# Reshaping a nanobody against a HicB-like antitoxin

The target is a bacterial protein containing a HicB-like antitoxin domain, and the binder is a 116-residue nanobody. Every structure and binding outcome here is a prediction drawn from a modeled interface, not a measurement.

Target sequence: MLKDRYSYVAVFSYDEDGICIEFPDLPGCCPCADAGNTDMALKNAKEAMGLHIWGMEQDSETLPSPTPITDISLEPNQVPVLVEVFMPPIRERINNRFVKKTLSLPAWLASKADEDGVNCSKLFQTALMEYLHVKQSK

Starting nanobody: EVQLVESGGGLVQAGGSLRLFCAASGFTSSKYRNAWLRQAPGKRREWVALIFSNGVTYYADSVKDRFTISRDNAKNTVSLQMNSLKPEDTAIYFCARFLGNGRVLWGQGTQVTVSS

Predicted structure:
Amino acid sequence: MLKDRYSYVAVFSYDEDGICIEFPDLPGCCPCADAGNTDMALKNAKEAMGLHIWGMEQDSETLPSPTPITDISLEPNQVPVLVEVFMPPIRERINNRFVKKTLSLPAWLASKADEDGVNCSKLFQTALMEYLHVKQSK
Amino acid sequence: EVQLVESGGGLVQAGGSLRLFCAASGFTSSKYRNAWLRQAPGKRREWVALIFSNGVTYYADSVKDRFTISRDNAKNTVSLQMNSLKPEDTAIYFCARFLGNGRVLWGQGTQVTVSS
């Protein structure tokens, strides 16, 4: 079974020109944000981490053990930030594919939907998202 | 031993286009994910575009709808088509290939300069 939650330390480097983010345990995962915009930096770190983990899952790589936050060496302009990602919505968004589902309906209801021009696929997606309490990922 | 080599960089006017290429020496593979990253003067490296092993692509918001990453299976190359270029796209562009066991293979980079 794939693990659904991961936490890794990100190092945020604050410079005059922006905030650069590096994950010591995830080489190559290096998003950035505009200078002074810590909210966006955190959002970008979370998104980039999720994409990176998705790629590792698709390539059948073993996810590394997280480096403890207290073991991270920092420069004066750097802060450590523990980032957690919940993978299931990310996996679904990155797949971004439609899947066909065959459903059975009473004949009168199917006929009525056809007559009224109902977009059954869209209606079903909306109802399912509401039932599961999920939203489209960013 | 194994290297990625970027090409296609250069000087271009704002609004123009360039196509970058990334070729691997000594590798035969259809399963690695690849990325383009860039480093502007005085900044750290940032990701630009990803192509996963299954062909799905993803882009940084700053380049979405202007840049296109693609893979040529026959040539084992990855390319980045850059349209509607802006001065802020000026950077050294690196390709990266994510190898198993946590290794990342980096190219040497190719300069892209966009003049106003």

Numbering runs sequentially along each chain, with no antibody scheme. In CDR1, the nanobody's R33 forms salt bridges with target D59 and E61, lies against target G55 and M56, and hydrogen-bonds to that glycine's backbone. In CDR2, F52 covers the target helix at L51, W54 and G55, while F98 in CDR3 meets target G28 and H52. The framework joins in: W47 pairs backbones with target C30, and R44 forms salt bridges with target E22 and E75. This design is the first incumbent, the best so far, on which candidates are built.

## 1. F98R + G102I

Both substitutions fall in CDR3, where F98 rests on target G28 and H52 and G102 grazes target P27 and E61. Predicted affinity is much lower. No reliable pose emerges, so contacts cannot show which change is responsible.

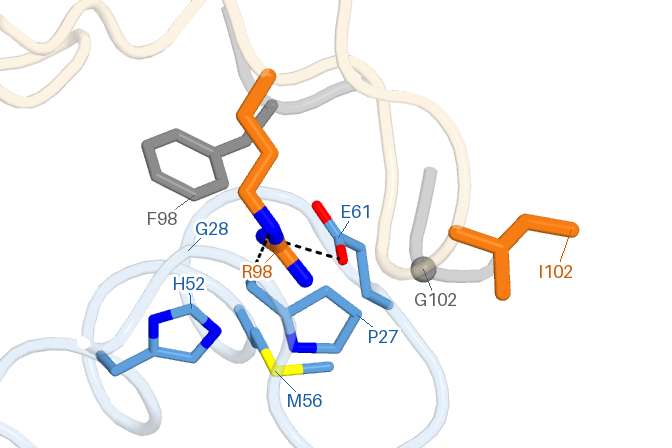
F98R + G102I near target P27, G28, H52 and E61, with old side chains gray, new ones orange and target residues blue. The close-ups each come from a single predicted structure, whose polar contacts are dashed; the text follows the consensus of the predictions, so the two can differ.

## 2. R33F + L99D

R33 bridges to target D59 and E61, while L99 in CDR3 has no lasting contact. The candidate comes out far behind in the prediction and has no dependable pose. Removing a positive charge and adding a negative one may suit this acidic patch poorly.

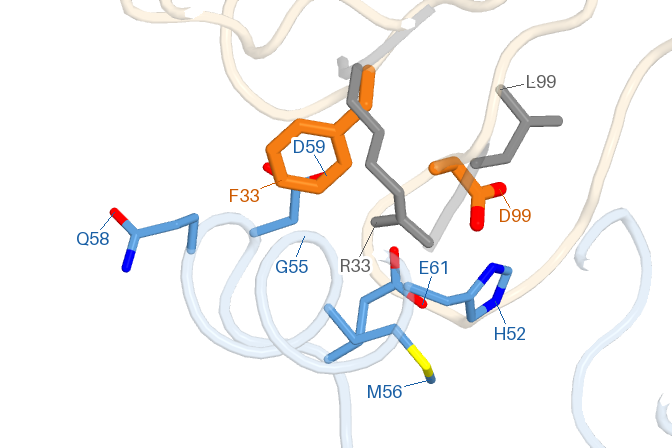
R33F + L99D, overlaid on the earlier pose, near target G55, M56, D59 and E61.

## 3. L50I + L99G

L50 in CDR2 only brushes target L51, and L99 has no steady partner. The pair is predicted to be neutral and is not kept. I50 makes no consistent contact, while the G99 backbone hydrogen-bonds to target E61. Neither leucine seems essential.

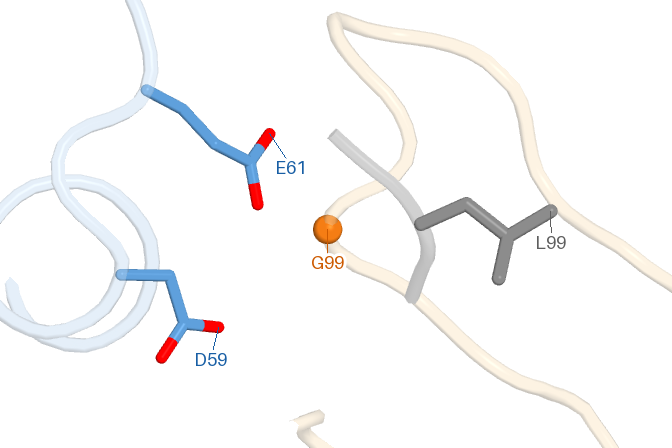
L99G beside target D59 and E61.

## 4. R33I + F98L

Aliphatic side chains replace the arginine at target D59 and E61 and the ring at target G28 and H52. This is predicted to impair binding severely. Lost salt bridges are a plausible cause, but there is no trustworthy pose to check.

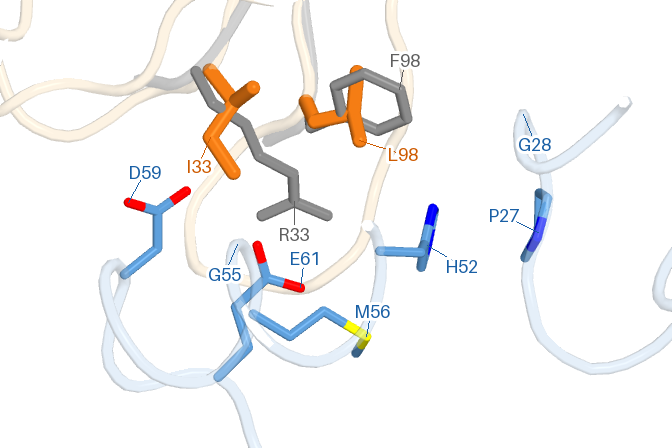
R33I + F98L, overlaid on the earlier pose, near target G28, H52, D59 and E61.

## 5. V56Y + Y58W

In CDR2, V56 touches target I94, while Y58 lies on target L51 and hydrogen-bonds to target R93. Predicted affinity is higher, and this candidate becomes the incumbent.

Y56 reaches target W54 as well as I94, and W58 keeps target L51 but loses the hydrogen bond. In the framework, L37 gains contact with target C30, and W47 with target G28 and H52. Larger rings probably cover the hydrophobic surface more fully, though neither substitution can be credited alone.

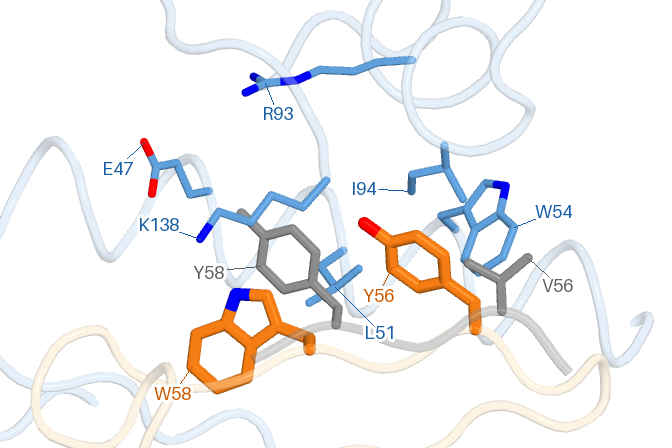
V56Y + Y58W among target L51, W54, R93 and I94.

## 6. F52Y + F98S

F52 covers target L51, W54 and G55, and F98 meets target G28 and H52. Changing both is predicted to be deleterious. Y52 loses target L51, and S98 only skims target D59 and E61. A new hydrogen bond from the binder's G102 backbone to target E61 apparently cannot repay the lost packing.

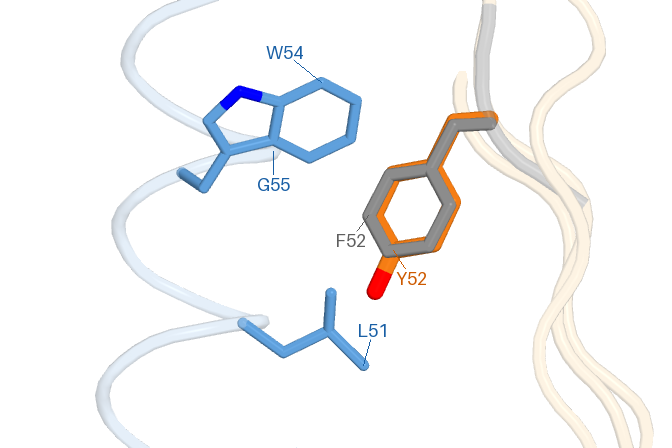
F52Y against target L51, W54 and G55.

## 7. S53T + F98R

S53 in CDR2 hydrogen-bonds to target D59, and F98 sits on target G28 and H52. The prediction puts this candidate far behind.

T53 keeps its hydrogen bond. R98 touches target H52, bonds to the target P27 backbone and forms a salt bridge with target E61. However, the binder's R33 loses its bridge to target D59, its hydrogen bond to target G55 and its contact with target M56. The two arginines may be competing for one acidic patch.

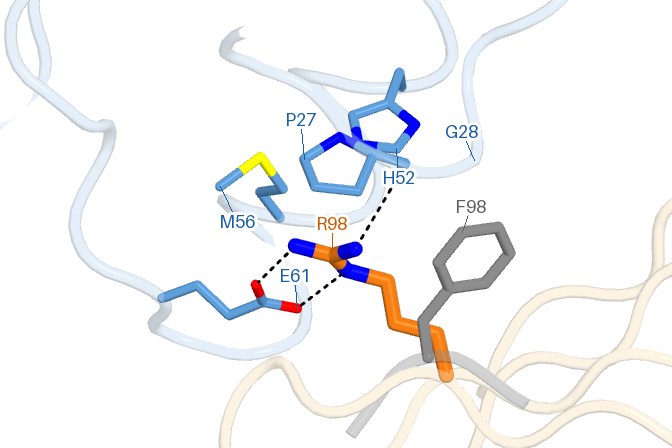
F98R near target P27, H52, M56 and E61.

## 8. F52M + Y56I

Two CDR2 rings are exchanged: F52, on target L51, W54 and G55, and Y56, on target W54 and I94. Predicted affinity is far lower. M52 keeps the same neighbors, while I56 leaves target W54 and touches target I94, R97 and V99. The binder's L50 gains target L51, but its W47 loses target H52. Flat rings may fit around the target's tryptophan better than aliphatic chains do.

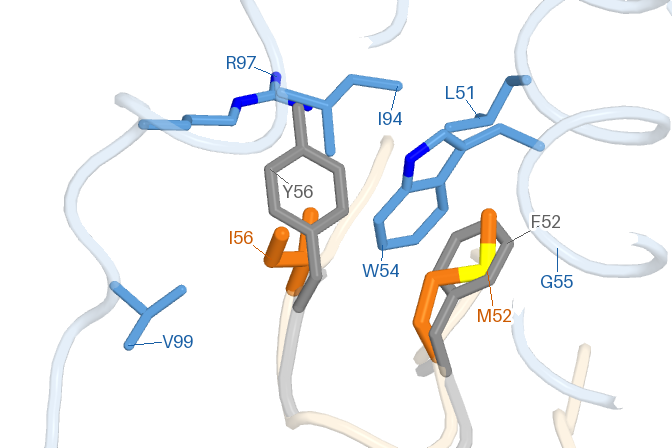
F52M + Y56I with target L51, W54, I94, R97 and V99.

## 9. R33E + S53A

R33 and S53 both engage target D59, by salt bridge and hydrogen bond respectively. The substitutions are predicted to be strongly deleterious, and the pose is uncertain. Glutamate would likely repel the target's acidic residues, and alanine has no hydroxyl to offer them.

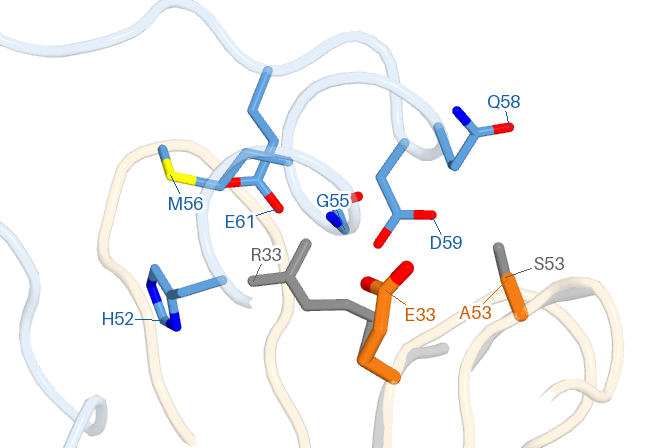
R33E + S53A, overlaid on the earlier pose, near target G55, D59 and E61.

## 10. R33S + F98R

This candidate changes both R33, the partner of target D59 and E61, and F98, the ring on target G28 and H52. It comes out level in the prediction, so the incumbent stays.

R98 takes over the old arginine's role, with salt bridges to target D59 and E61, a bond to the target G55 backbone and contact with target M56. S33 hydrogen-bonds to target D59. Read alongside candidates 1 and 7, this suggests the patch accommodates one arginine, supplied from either loop.

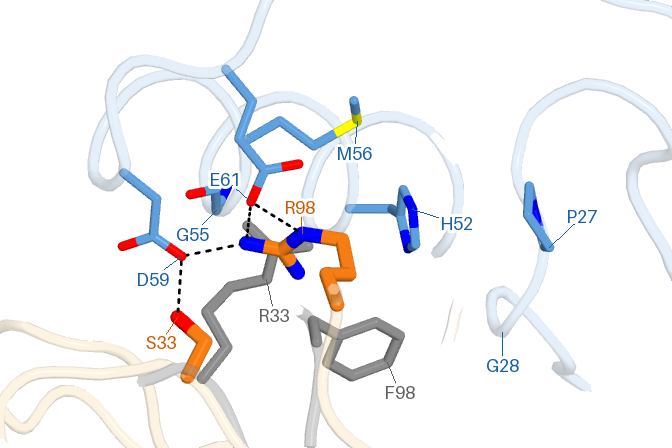
R33S + F98R around target G55, M56, D59 and E61.

## 11. R33I + Y56S

R33 pairs with target D59 and E61, while Y56 spans target W54 and I94. Replacing them is predicted to impair binding greatly. No convincing pose results, though losing both charge pairing and aromatic packing is a reasonable explanation.

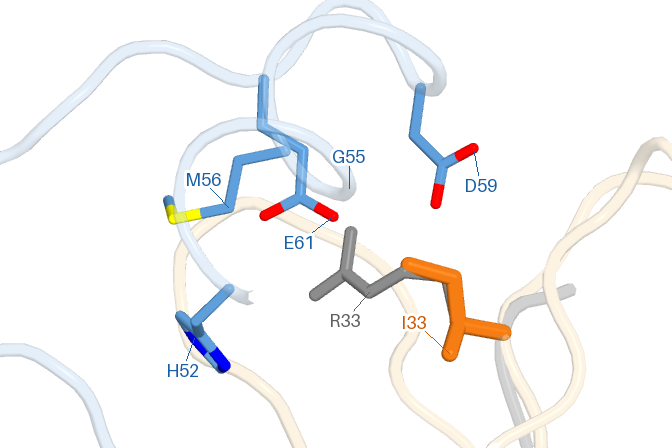
R33I, overlaid on the earlier pose, near target M56, D59 and E61.

## 12. R33T + Y56V

Threonine replaces the arginine at target D59 and E61, and the tyrosine on target W54 and I94 reverts to valine. Predicted affinity is much lower, with no settled pose. Because the starting design docks with V56, suspicion falls mainly on the missing arginine.

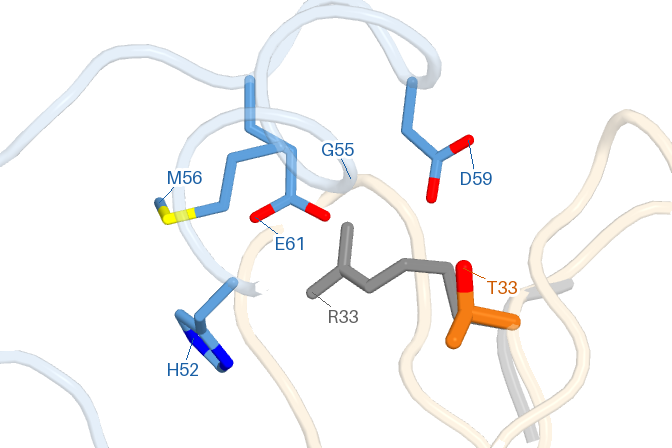
R33T, overlaid on the earlier pose, near target G55, D59 and E61.

## 13. F98Y + G102N

F98 lies against target G28 and H52, and G102 barely reaches target P27. The pair is predicted to improve binding and is carried into the new incumbent.

Y98 preserves the ring's contacts and adds a hydrogen bond to the target G28 backbone. N102 rests on target P27 and bonds to the target D25 backbone. Either or both may help by fastening CDR3 to this loop without adding charge.

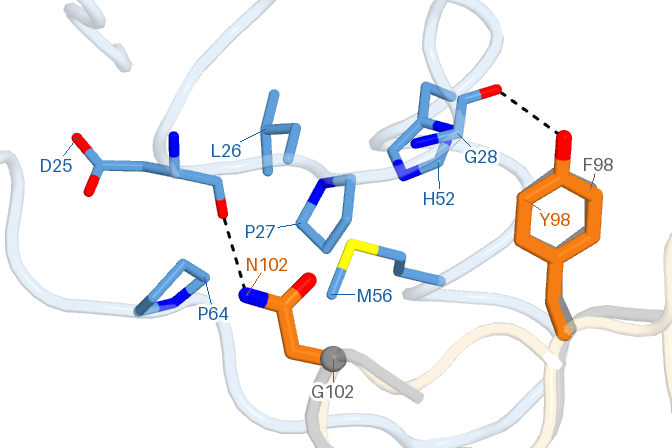
F98Y + G102N beside target D25, P27, G28 and H52.

## 14. K31N + Y56F

K31 in CDR1 grazes target D59, and Y56 contacts target W54 and I94. Predicted affinity is essentially unchanged, and the incumbent stands. N31 has no steady partner, while F56 keeps both contacts, suggesting that the ring matters more than its hydroxyl.

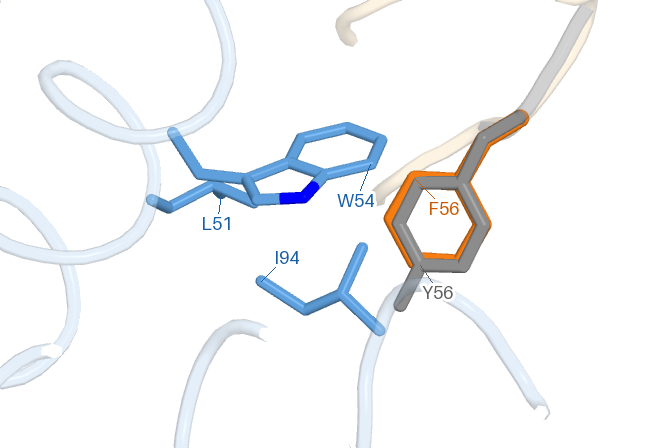
Y56F near target L51, W54 and I94.

## 15. K31N + G100K

K31 and CDR3's G100 lightly touch target D59 and E61, respectively. The substitutions are predicted to be neutral and are left out. N31 again makes no lasting contact, K100 hydrogen-bonds to the target D59 backbone, and the binder's W47 loses target H52. The gain and losses may cancel.

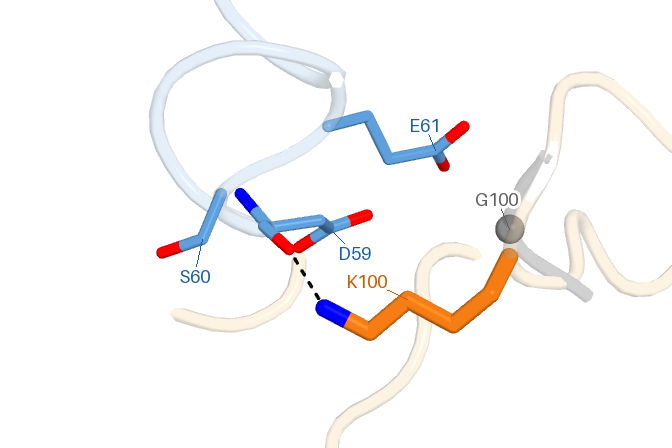
G100K beside target D59, S60 and E61.

## What this target wants

The best design is candidate 13, which carries V56Y + Y58W + F98Y + G102N. It comes out far ahead of the start in the prediction, with a confidently modeled interface.

Final nanobody: EVQLVESGGGLVQAGGSLRLFCAASGFTSSKYRNAWLRQAPGKRREWVALIFSNGYTWYADSVKDRFTISRDNAKNTVSLQMNSLKPEDTAIYFCARYLGNNRVLWGQGTQVTVSS

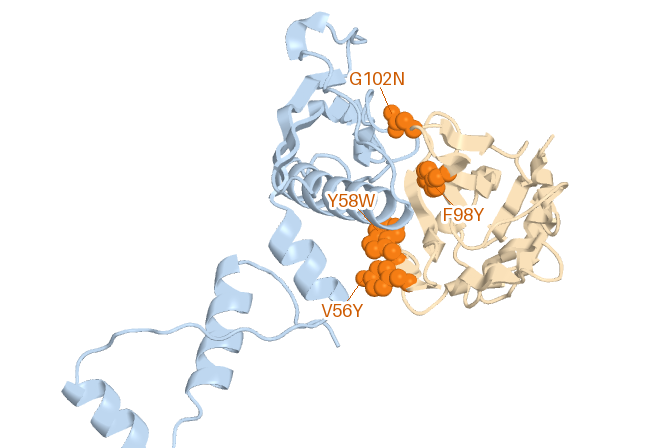
The final complex, with the target pale blue, the binder pale orange and side chains that differ from the start as orange spheres.

The predictions favor a single arginine facing target D59 and E61, here R33, supported by a hydrogen bond from the binder's S53. They favor aromatic rings at binder positions 52, 56 and 58, over the hydrophobic surface of target L51, W54 and I94. Along the target loop from D25 to G28, they favor uncharged side chains that both pack and bond to backbone, as the binder's Y98 and N102 do. Framework residues W47, at target C30, and R44, at target E22, also carry the interface, although no candidate varies them.

The predictions argue against removing the arginine without a replacement, crowding it with another at binder position 98, or exchanging the rings at binder positions 52 and 56 together for aliphatic chains. Binder positions 31, 50, 99 and 100 tolerate some change, with no predicted gain. Since every candidate pairs two substitutions, these preferences for individual positions remain inferences.